User: The target is an excisionase family DNA-binding protein from Streptomycetaceae.

Target sequence: MSVMSHHGAEAAAPVLYRVTEATTVLRLSRTVIYELIRAGRLRTVTEGRTRLVPASAIADYVALLEREAGAGR

Starting antibody Fv, numbered sequentially along each chain: VH: EVQLVESGGGVVQPGRSLRLSCAASGFTSKYHNMHWVRQAPGRGLEWVAVISYSEILKHYVDSVKGRFTISRDNSKNTLYLQMNSLRAEDTAVYFCASDGEGEYDQIEYWGQGTLVTVSS VL: DIQMTQSPSSLSASVGDRVTITCRASQSISNLLNWYQQKPGKAPNLLIFAASKLQSGVPSRFSGSGSGTEFTLTISSLQPEDFAAYYCLQDFEPPETFGQGTRLEIK

Backbone model:
Amino acid sequence: MSVMSHHGAEAAAPVLYRVTEATTVLRLSRTVIYELIRAGRLRTVTEGRTRLVPASAIADYVALLEREAGAGR
Amino acid sequence: EVQLVESGGGVVQPGRSLRLSCAASGFTSKYHNMHWVRQAPGRGLEWVAVISYSEILKHYVDSVKGRFTISRDNSKNTLYLQMNSLRAEDTAVYFCASDGEGEYDQIEYWGQGTLVTVSS
Amino acid sequence: DIQMTQSPSSLSASVGDRVTITCRASQSISNLLNWYQQKPGKAPNLLIFAASKLQSGVPSRFSGSGSGTEFTLTISSLQPEDFAAYYCLQDFEPPETFGQGTRLEIK
């Protein structure tokens, strides 16, 4: 059984981020991040009352943007 | 019940160093950001620094950049503030604080504070 | 850095009065503004977050409003325990910044 590890050099990258951390990872404002969540473009999960952004949701969002750019909008 | 307990305050001379600690307990989730907030005697609140749960986000108020270092040990649920090159203006009660467990990241939980006095 | 200007700096009022305290931000902070109460010798206590959301356990006489650059905390009918210092805090972007505070005193 293998442990999934993120590309992060010295230490394993987190698999779950707080919304404020997602602003750092994606280099987007908090306003934009919340808009993406509301629009369903950035997936979140909840642990207890805490909203979290999975690393996979960030990857999926980047992939979504790449597909949209390739479509020639 | 969330509890935050600061320690390490005291009286030091200008130019010296001091390390504050904050023991955290009672959270139902580990995904909380932690802050230091200070209050000089008779003055208002001043936000000092934040460190995110994953430690990828660290920020400081300009007046302490280069002198203070925020860090955390998640295995011990402990927050630290290393304060170097202390100045008289750093004299304050230092509060450990944490965001809540809800949708927003507002500071919700507070310790009772530890006094740092910088005087010759 | 985002500057928070809080007014008034102090206020005298009587039990039963309606009180408003205002914070203005030097740039838009959306709704990411929090209000805190602090009694002498104590840690601050959260009243309102996200401009208008009442923290659990806080009496309904406290309310918050505003978005963008102008925000208001209202206490609809002062009680003896409400005489304290009040602070706004923006958490839209670091460094987070408090208003300078409002001391609410008994008349």

All structures and binding effects here are computed predictions, untested by experiment.

What does heavy-chain E101D do?

Expert: It ranks level with the start and is not kept. The mutation shortens an acidic side chain in CDR-H3, but neither version has a reliable placement on the target, so contacts cannot be compared.

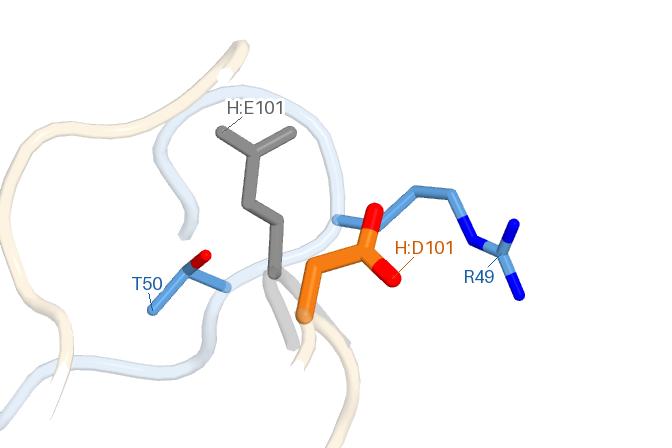
Heavy-chain E101D with target R49 and T50, showing the old side chain in gray, the new one in orange and target residues in blue. Here and below, any dashes link polar atoms that lie close in one sampled model; the text counts only contacts that most of the models share.

User: What about heavy-chain Y31I+S54Y+Y104Q?

Expert: This mutant scores about the same, so the start stays. It does have a defined pose: heavy-chain I31 lies against target L16, R18 and L52, heavy-chain Y54 against target P14, Y17 and E21, and heavy-chain Q104 against target Y34. These contacts bring no clear predicted gain.

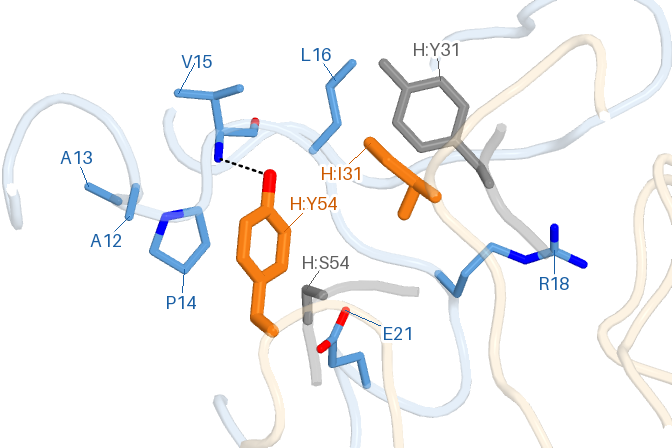
Heavy-chain Y31I+S54Y with target P14, V15, L16, R18 and E21.

User: And heavy-chain E103Q?

Expert: The prediction is essentially unchanged, and the mutation is dropped. Removing this CDR-H3 charge leaves the placement uncertain.

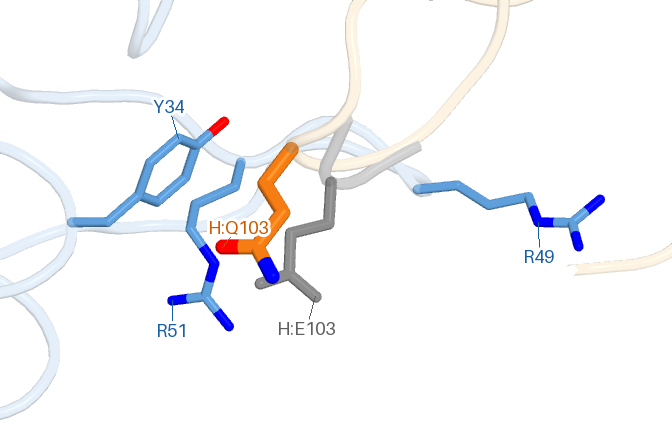
Heavy-chain E103Q with target Y34, R49 and R51.

User: How does heavy-chain Y104H fare?

Expert: It roughly ties with the start, which stays. Neither ring yields a dependable pose to interpret.

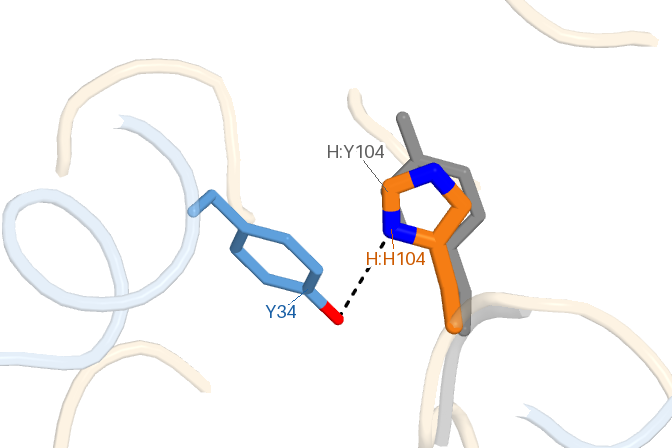
Heavy-chain Y104H with target Y34.

User: And heavy-chain G102V?

Expert: By the model, it is about as likely to bind and is set aside. Valine should restrict the loop more than glycine, but the complex remains unresolved.

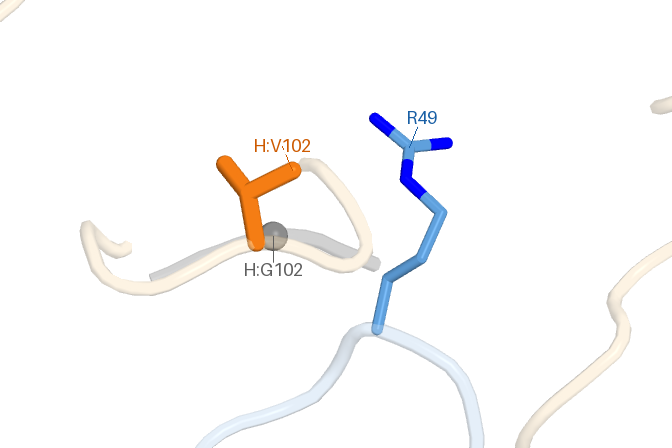
Heavy-chain G102V with target R49.

User: What does heavy-chain D105E do?

Expert: It ranks higher and becomes the best design so far. The antibody now has a defined pose, with this CDR-H3 glutamate forming a salt bridge to target R18 and hydrogen bonds to the target's V19 and T20 backbone and T20 side chain. The extra methylene probably helps the carboxylate reach the start of that helix, where exposed backbone NH groups suit a negative charge.

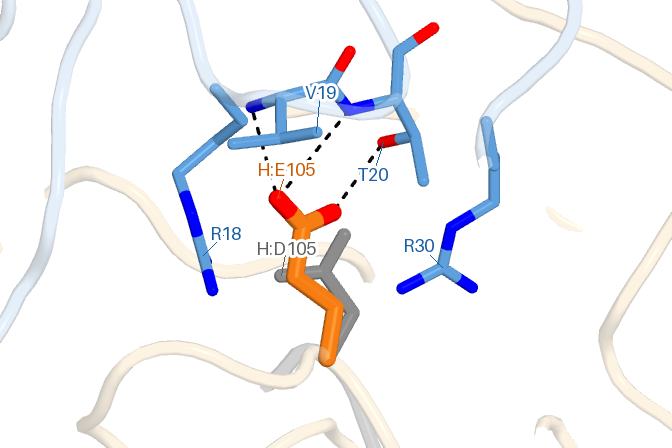
Heavy-chain D105E with target R18, V19, T20 and R30.

User: What about heavy-chain D99N+E103K?

Expert: It scores far below the best design so far and is discarded. Before, heavy-chain D99 pairs with target R18 and heavy-chain E103 rests against target R51; afterward, there is no reliable pose. Neutralizing one acid and reversing another beside arginines plausibly spoils the charge match, though their separate effects are unknown.

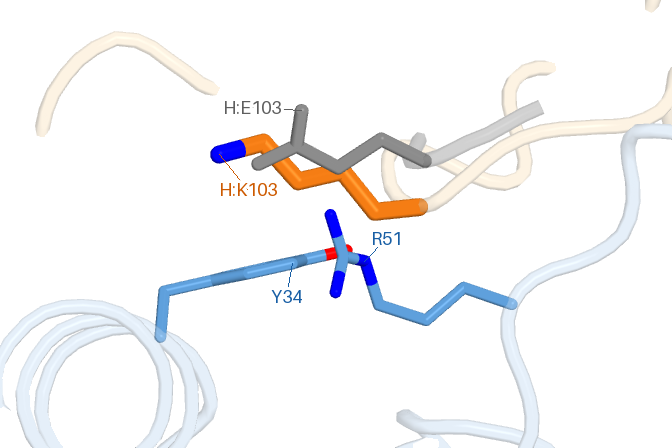
Heavy-chain E103K, overlaid on the earlier design's pose, with target Y34 and R51.

User: And heavy-chain S52K+I56D+G102E?

Expert: This mutant underperforms in silico and is not kept. Beforehand, heavy-chain S52 hydrogen-bonds to target E21, heavy-chain I56 covers target Y17 and E21, and heavy-chain G102 bonds backbone to backbone with target R49. With all three charged, the placement becomes uncertain. These sites may prefer neutral residues, but no single mutation can be blamed.

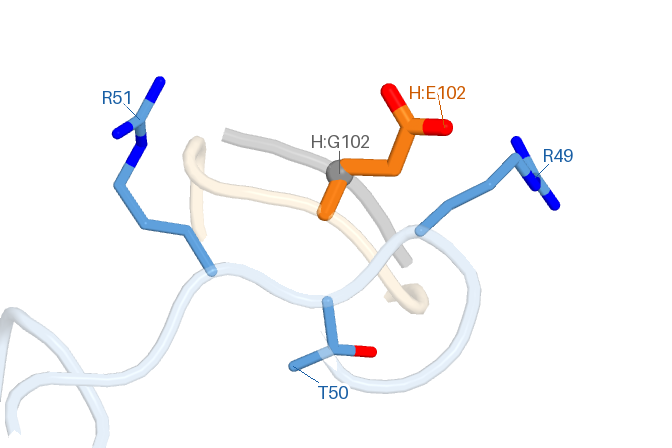
Heavy-chain G102E, overlaid on the earlier design's pose, with target R49, T50 and R51.

User: How does heavy-chain G102P compare?

Expert: It comes out behind in the prediction, so glycine stays. The pose with the backbone bond to target R49 gives way to an uncertain one. Proline lacks a backbone NH and restricts the loop's shape, and either could matter. Valine's earlier lack of effect says little, since that design has no defined pose to lose.

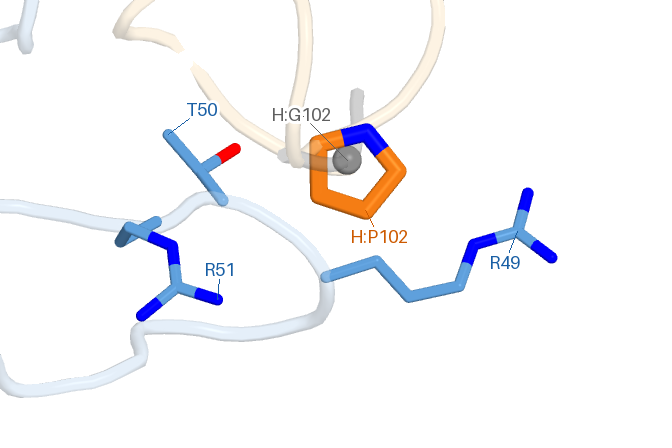
Heavy-chain G102P with target R49, T50 and R51.

User: What does light-chain F92D do?

Expert: It outperforms the best design so far in silico and is carried forward. The CDR-L3 phenylalanine only grazes target R30 and T31, whereas aspartate hydrogen-bonds to both the backbone and side chain of T31. A small acceptor seems to suit this polar spot better than a hydrophobic ring. Elsewhere, light-chain S30 gains a hydrogen bond to target T31, and heavy-chain Y31 gains one to target E47 while losing contact with target L16.

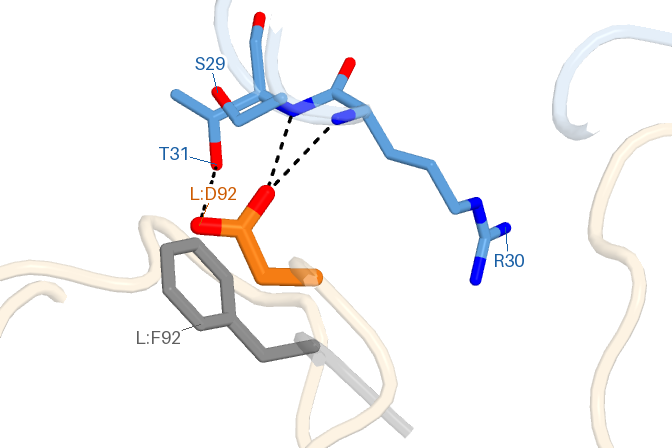
Light-chain F92D with target S29, R30 and T31.

User: And heavy-chain S54K?

Expert: It is far less likely to bind, by the model, and is dropped. The CDR-H2 serine touches target P14 and hydrogen-bonds to target E21; with lysine, no dependable pose emerges despite that nearby acid. Size alone is a doubtful explanation, since tyrosine fits here in the earlier triple mutant. Losing the hydroxyl or adding positive charge against an arginine-rich surface may matter more.

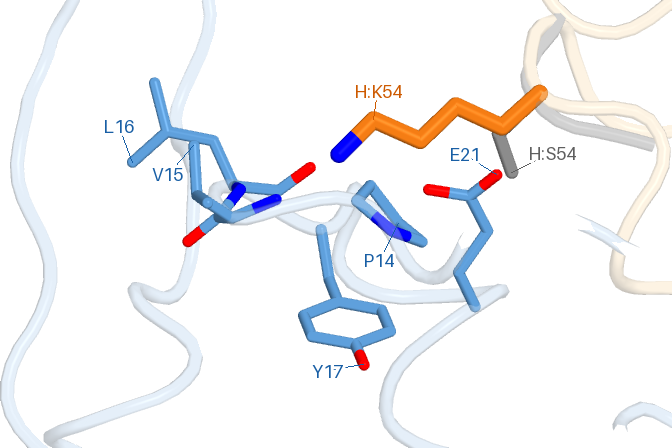
Heavy-chain S54K, overlaid on the earlier design's pose, with target P14, Y17 and E21.

User: What about heavy-chain N33T + light-chain P94Q?

Expert: The pair comes out ahead in the prediction, and both are kept. Heavy-chain position 33 loses its hydrogen bond to target T20, while light-chain Q94 brushes T20 where proline makes no lasting contact. Those changes hardly explain the gain. CDR-H3 may settle better, as heavy-chain E101 and Y104 gain backbone hydrogen bonds to target T50 and R30, respectively. Neither mutation can be credited alone.

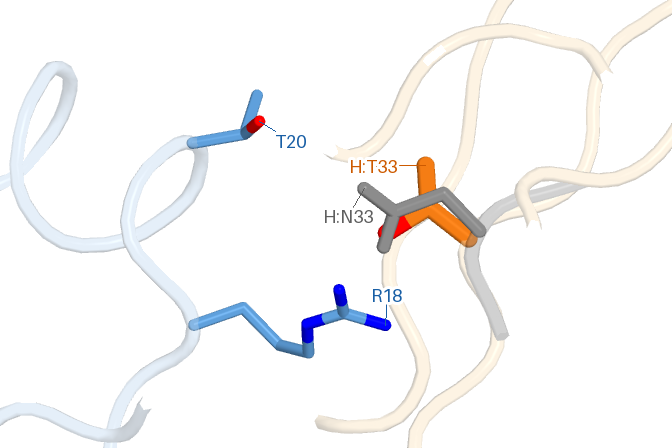
Heavy-chain N33T with target R18 and T20.

User: And heavy-chain I56V+G100S + light-chain S30G?

Expert: This mutant scores above the best design so far and replaces it. Heavy-chain V56 keeps the contacts with target Y17 and E21, and heavy-chain S100 makes a backbone hydrogen bond to target R18, which glycine only skims. Light-chain G30 gives up serine's bond to target T31, but the light-chain I29 backbone gains one. Heavy-chain E101 loses its backbone-to-backbone bond with target T50. The loops may fit better overall, though the individual contributions are unresolved.

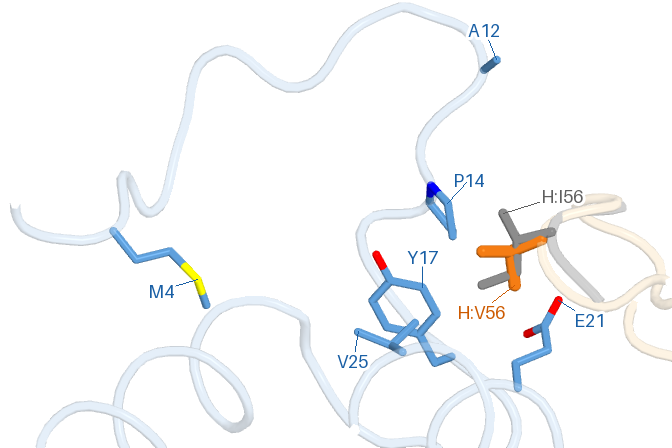
Heavy-chain I56V with target P14, Y17, E21 and V25.

User: How does heavy-chain S54T fare?

Expert: It ranks about level, so serine stays. Threonine retains the target P14 contact and E21 hydrogen bond, adding packing and a backbone bond to E21. Either small hydroxyl side chain appears sufficient.

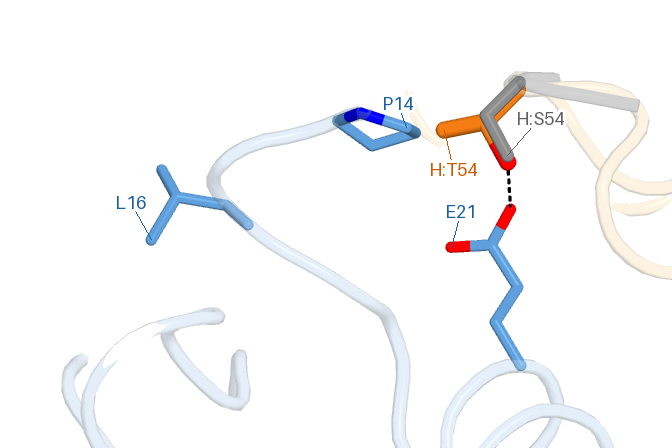
Heavy-chain S54T with target P14, L16 and E21.

User: What about heavy-chain V56I+E105D?

Expert: It ranks lower, and neither reversion is kept. Heavy-chain I56 adds contact with target P14. Heavy-chain D105 keeps the target R18 salt bridge and T20 bonds, but loses the V19 backbone bond and the packing against R18 and V19. Backbone bonds from heavy-chain G102 to target R18 and heavy-chain Y104 to target R30 also disappear. The shorter acid is the likelier cause, given the earlier result for D105E alone.

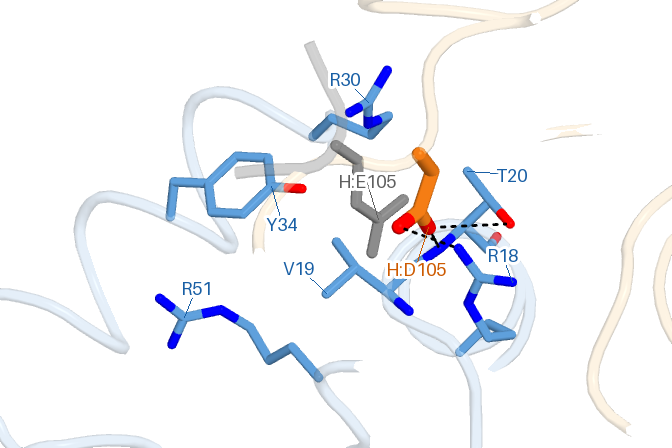
Heavy-chain E105D with target R18, V19, T20 and R30.

User: And heavy-chain Y53E?

Expert: It performs about equally in silico and is not adopted. Both residues make only glancing contact with target E21, suggesting a peripheral position, and added packing elsewhere brings no clear benefit.

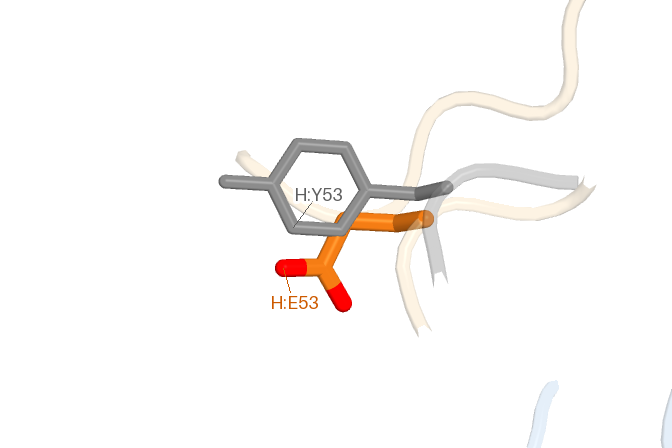
Heavy-chain Y53E, with no target residue close enough to be drawn.

User: Which design is best overall, and what does this target want?

Expert: The best carries heavy-chain N33T+I56V+G100S+D105E and light-chain S30G+F92D+P94Q. It ranks far higher than the start and has a confidently predicted interface.

Final sequence: VH: EVQLVESGGGVVQPGRSLRLSCAASGFTSKYHTMHWVRQAPGRGLEWVAVISYSEVLKHYVDSVKGRFTISRDNSKNTLYLQMNSLRAEDTAVYFCASDSEGEYEQIEYWGQGTLVTVSS VL: DIQMTQSPSSLSASVGDRVTITCRASQSIGNLLNWYQQKPGKAPNLLIFAASKLQSGVPSRFSGSGSGTEFTLTISSLQPEDFAAYYCLQDDEQPETFGQGTRLEIK

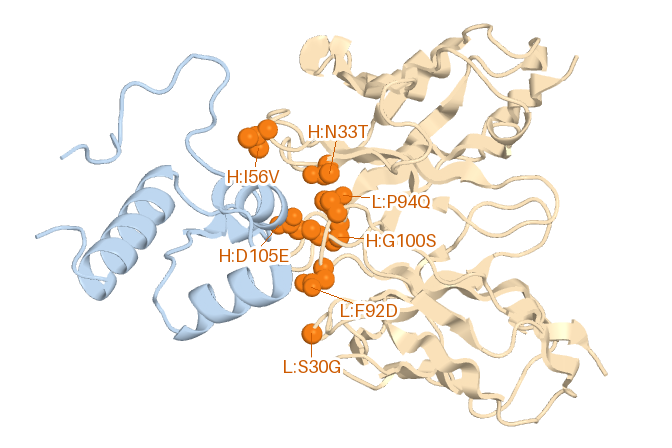
The final complex, with the target in pale blue, the binder in pale orange and side chains that differ from the start as orange spheres.

The predictions favor acids facing the target's arginines: heavy-chain D99 and E105 at R18, heavy-chain E103 at R51, and light-chain D91 at R30. They favor glutamate's reach at heavy-chain 105, bonding to the target's V19 and T20 backbone, and aspartate at light-chain 92, bonding to target R30 and T31.

Around target E21, the modeled interface uses small hydroxyl side chains at heavy-chain 52 and 54 and a hydrophobic one at 56. Further packing comes from heavy-chain Y31 against target R18, E47 and L52, and from heavy-chain Y104 and light-chain L32 against target Y34. CDR-H3 also bonds through its backbone, which glycine at heavy-chain 102 may help to position.

The predictions argue against lysine at heavy-chain 54, proline at 102 and aspartate at 105. On the less specific evidence of combined mutations, they also disfavor removing the acids at heavy-chain 99 and 103 together, or placing charges at 52, 56 and 102 together.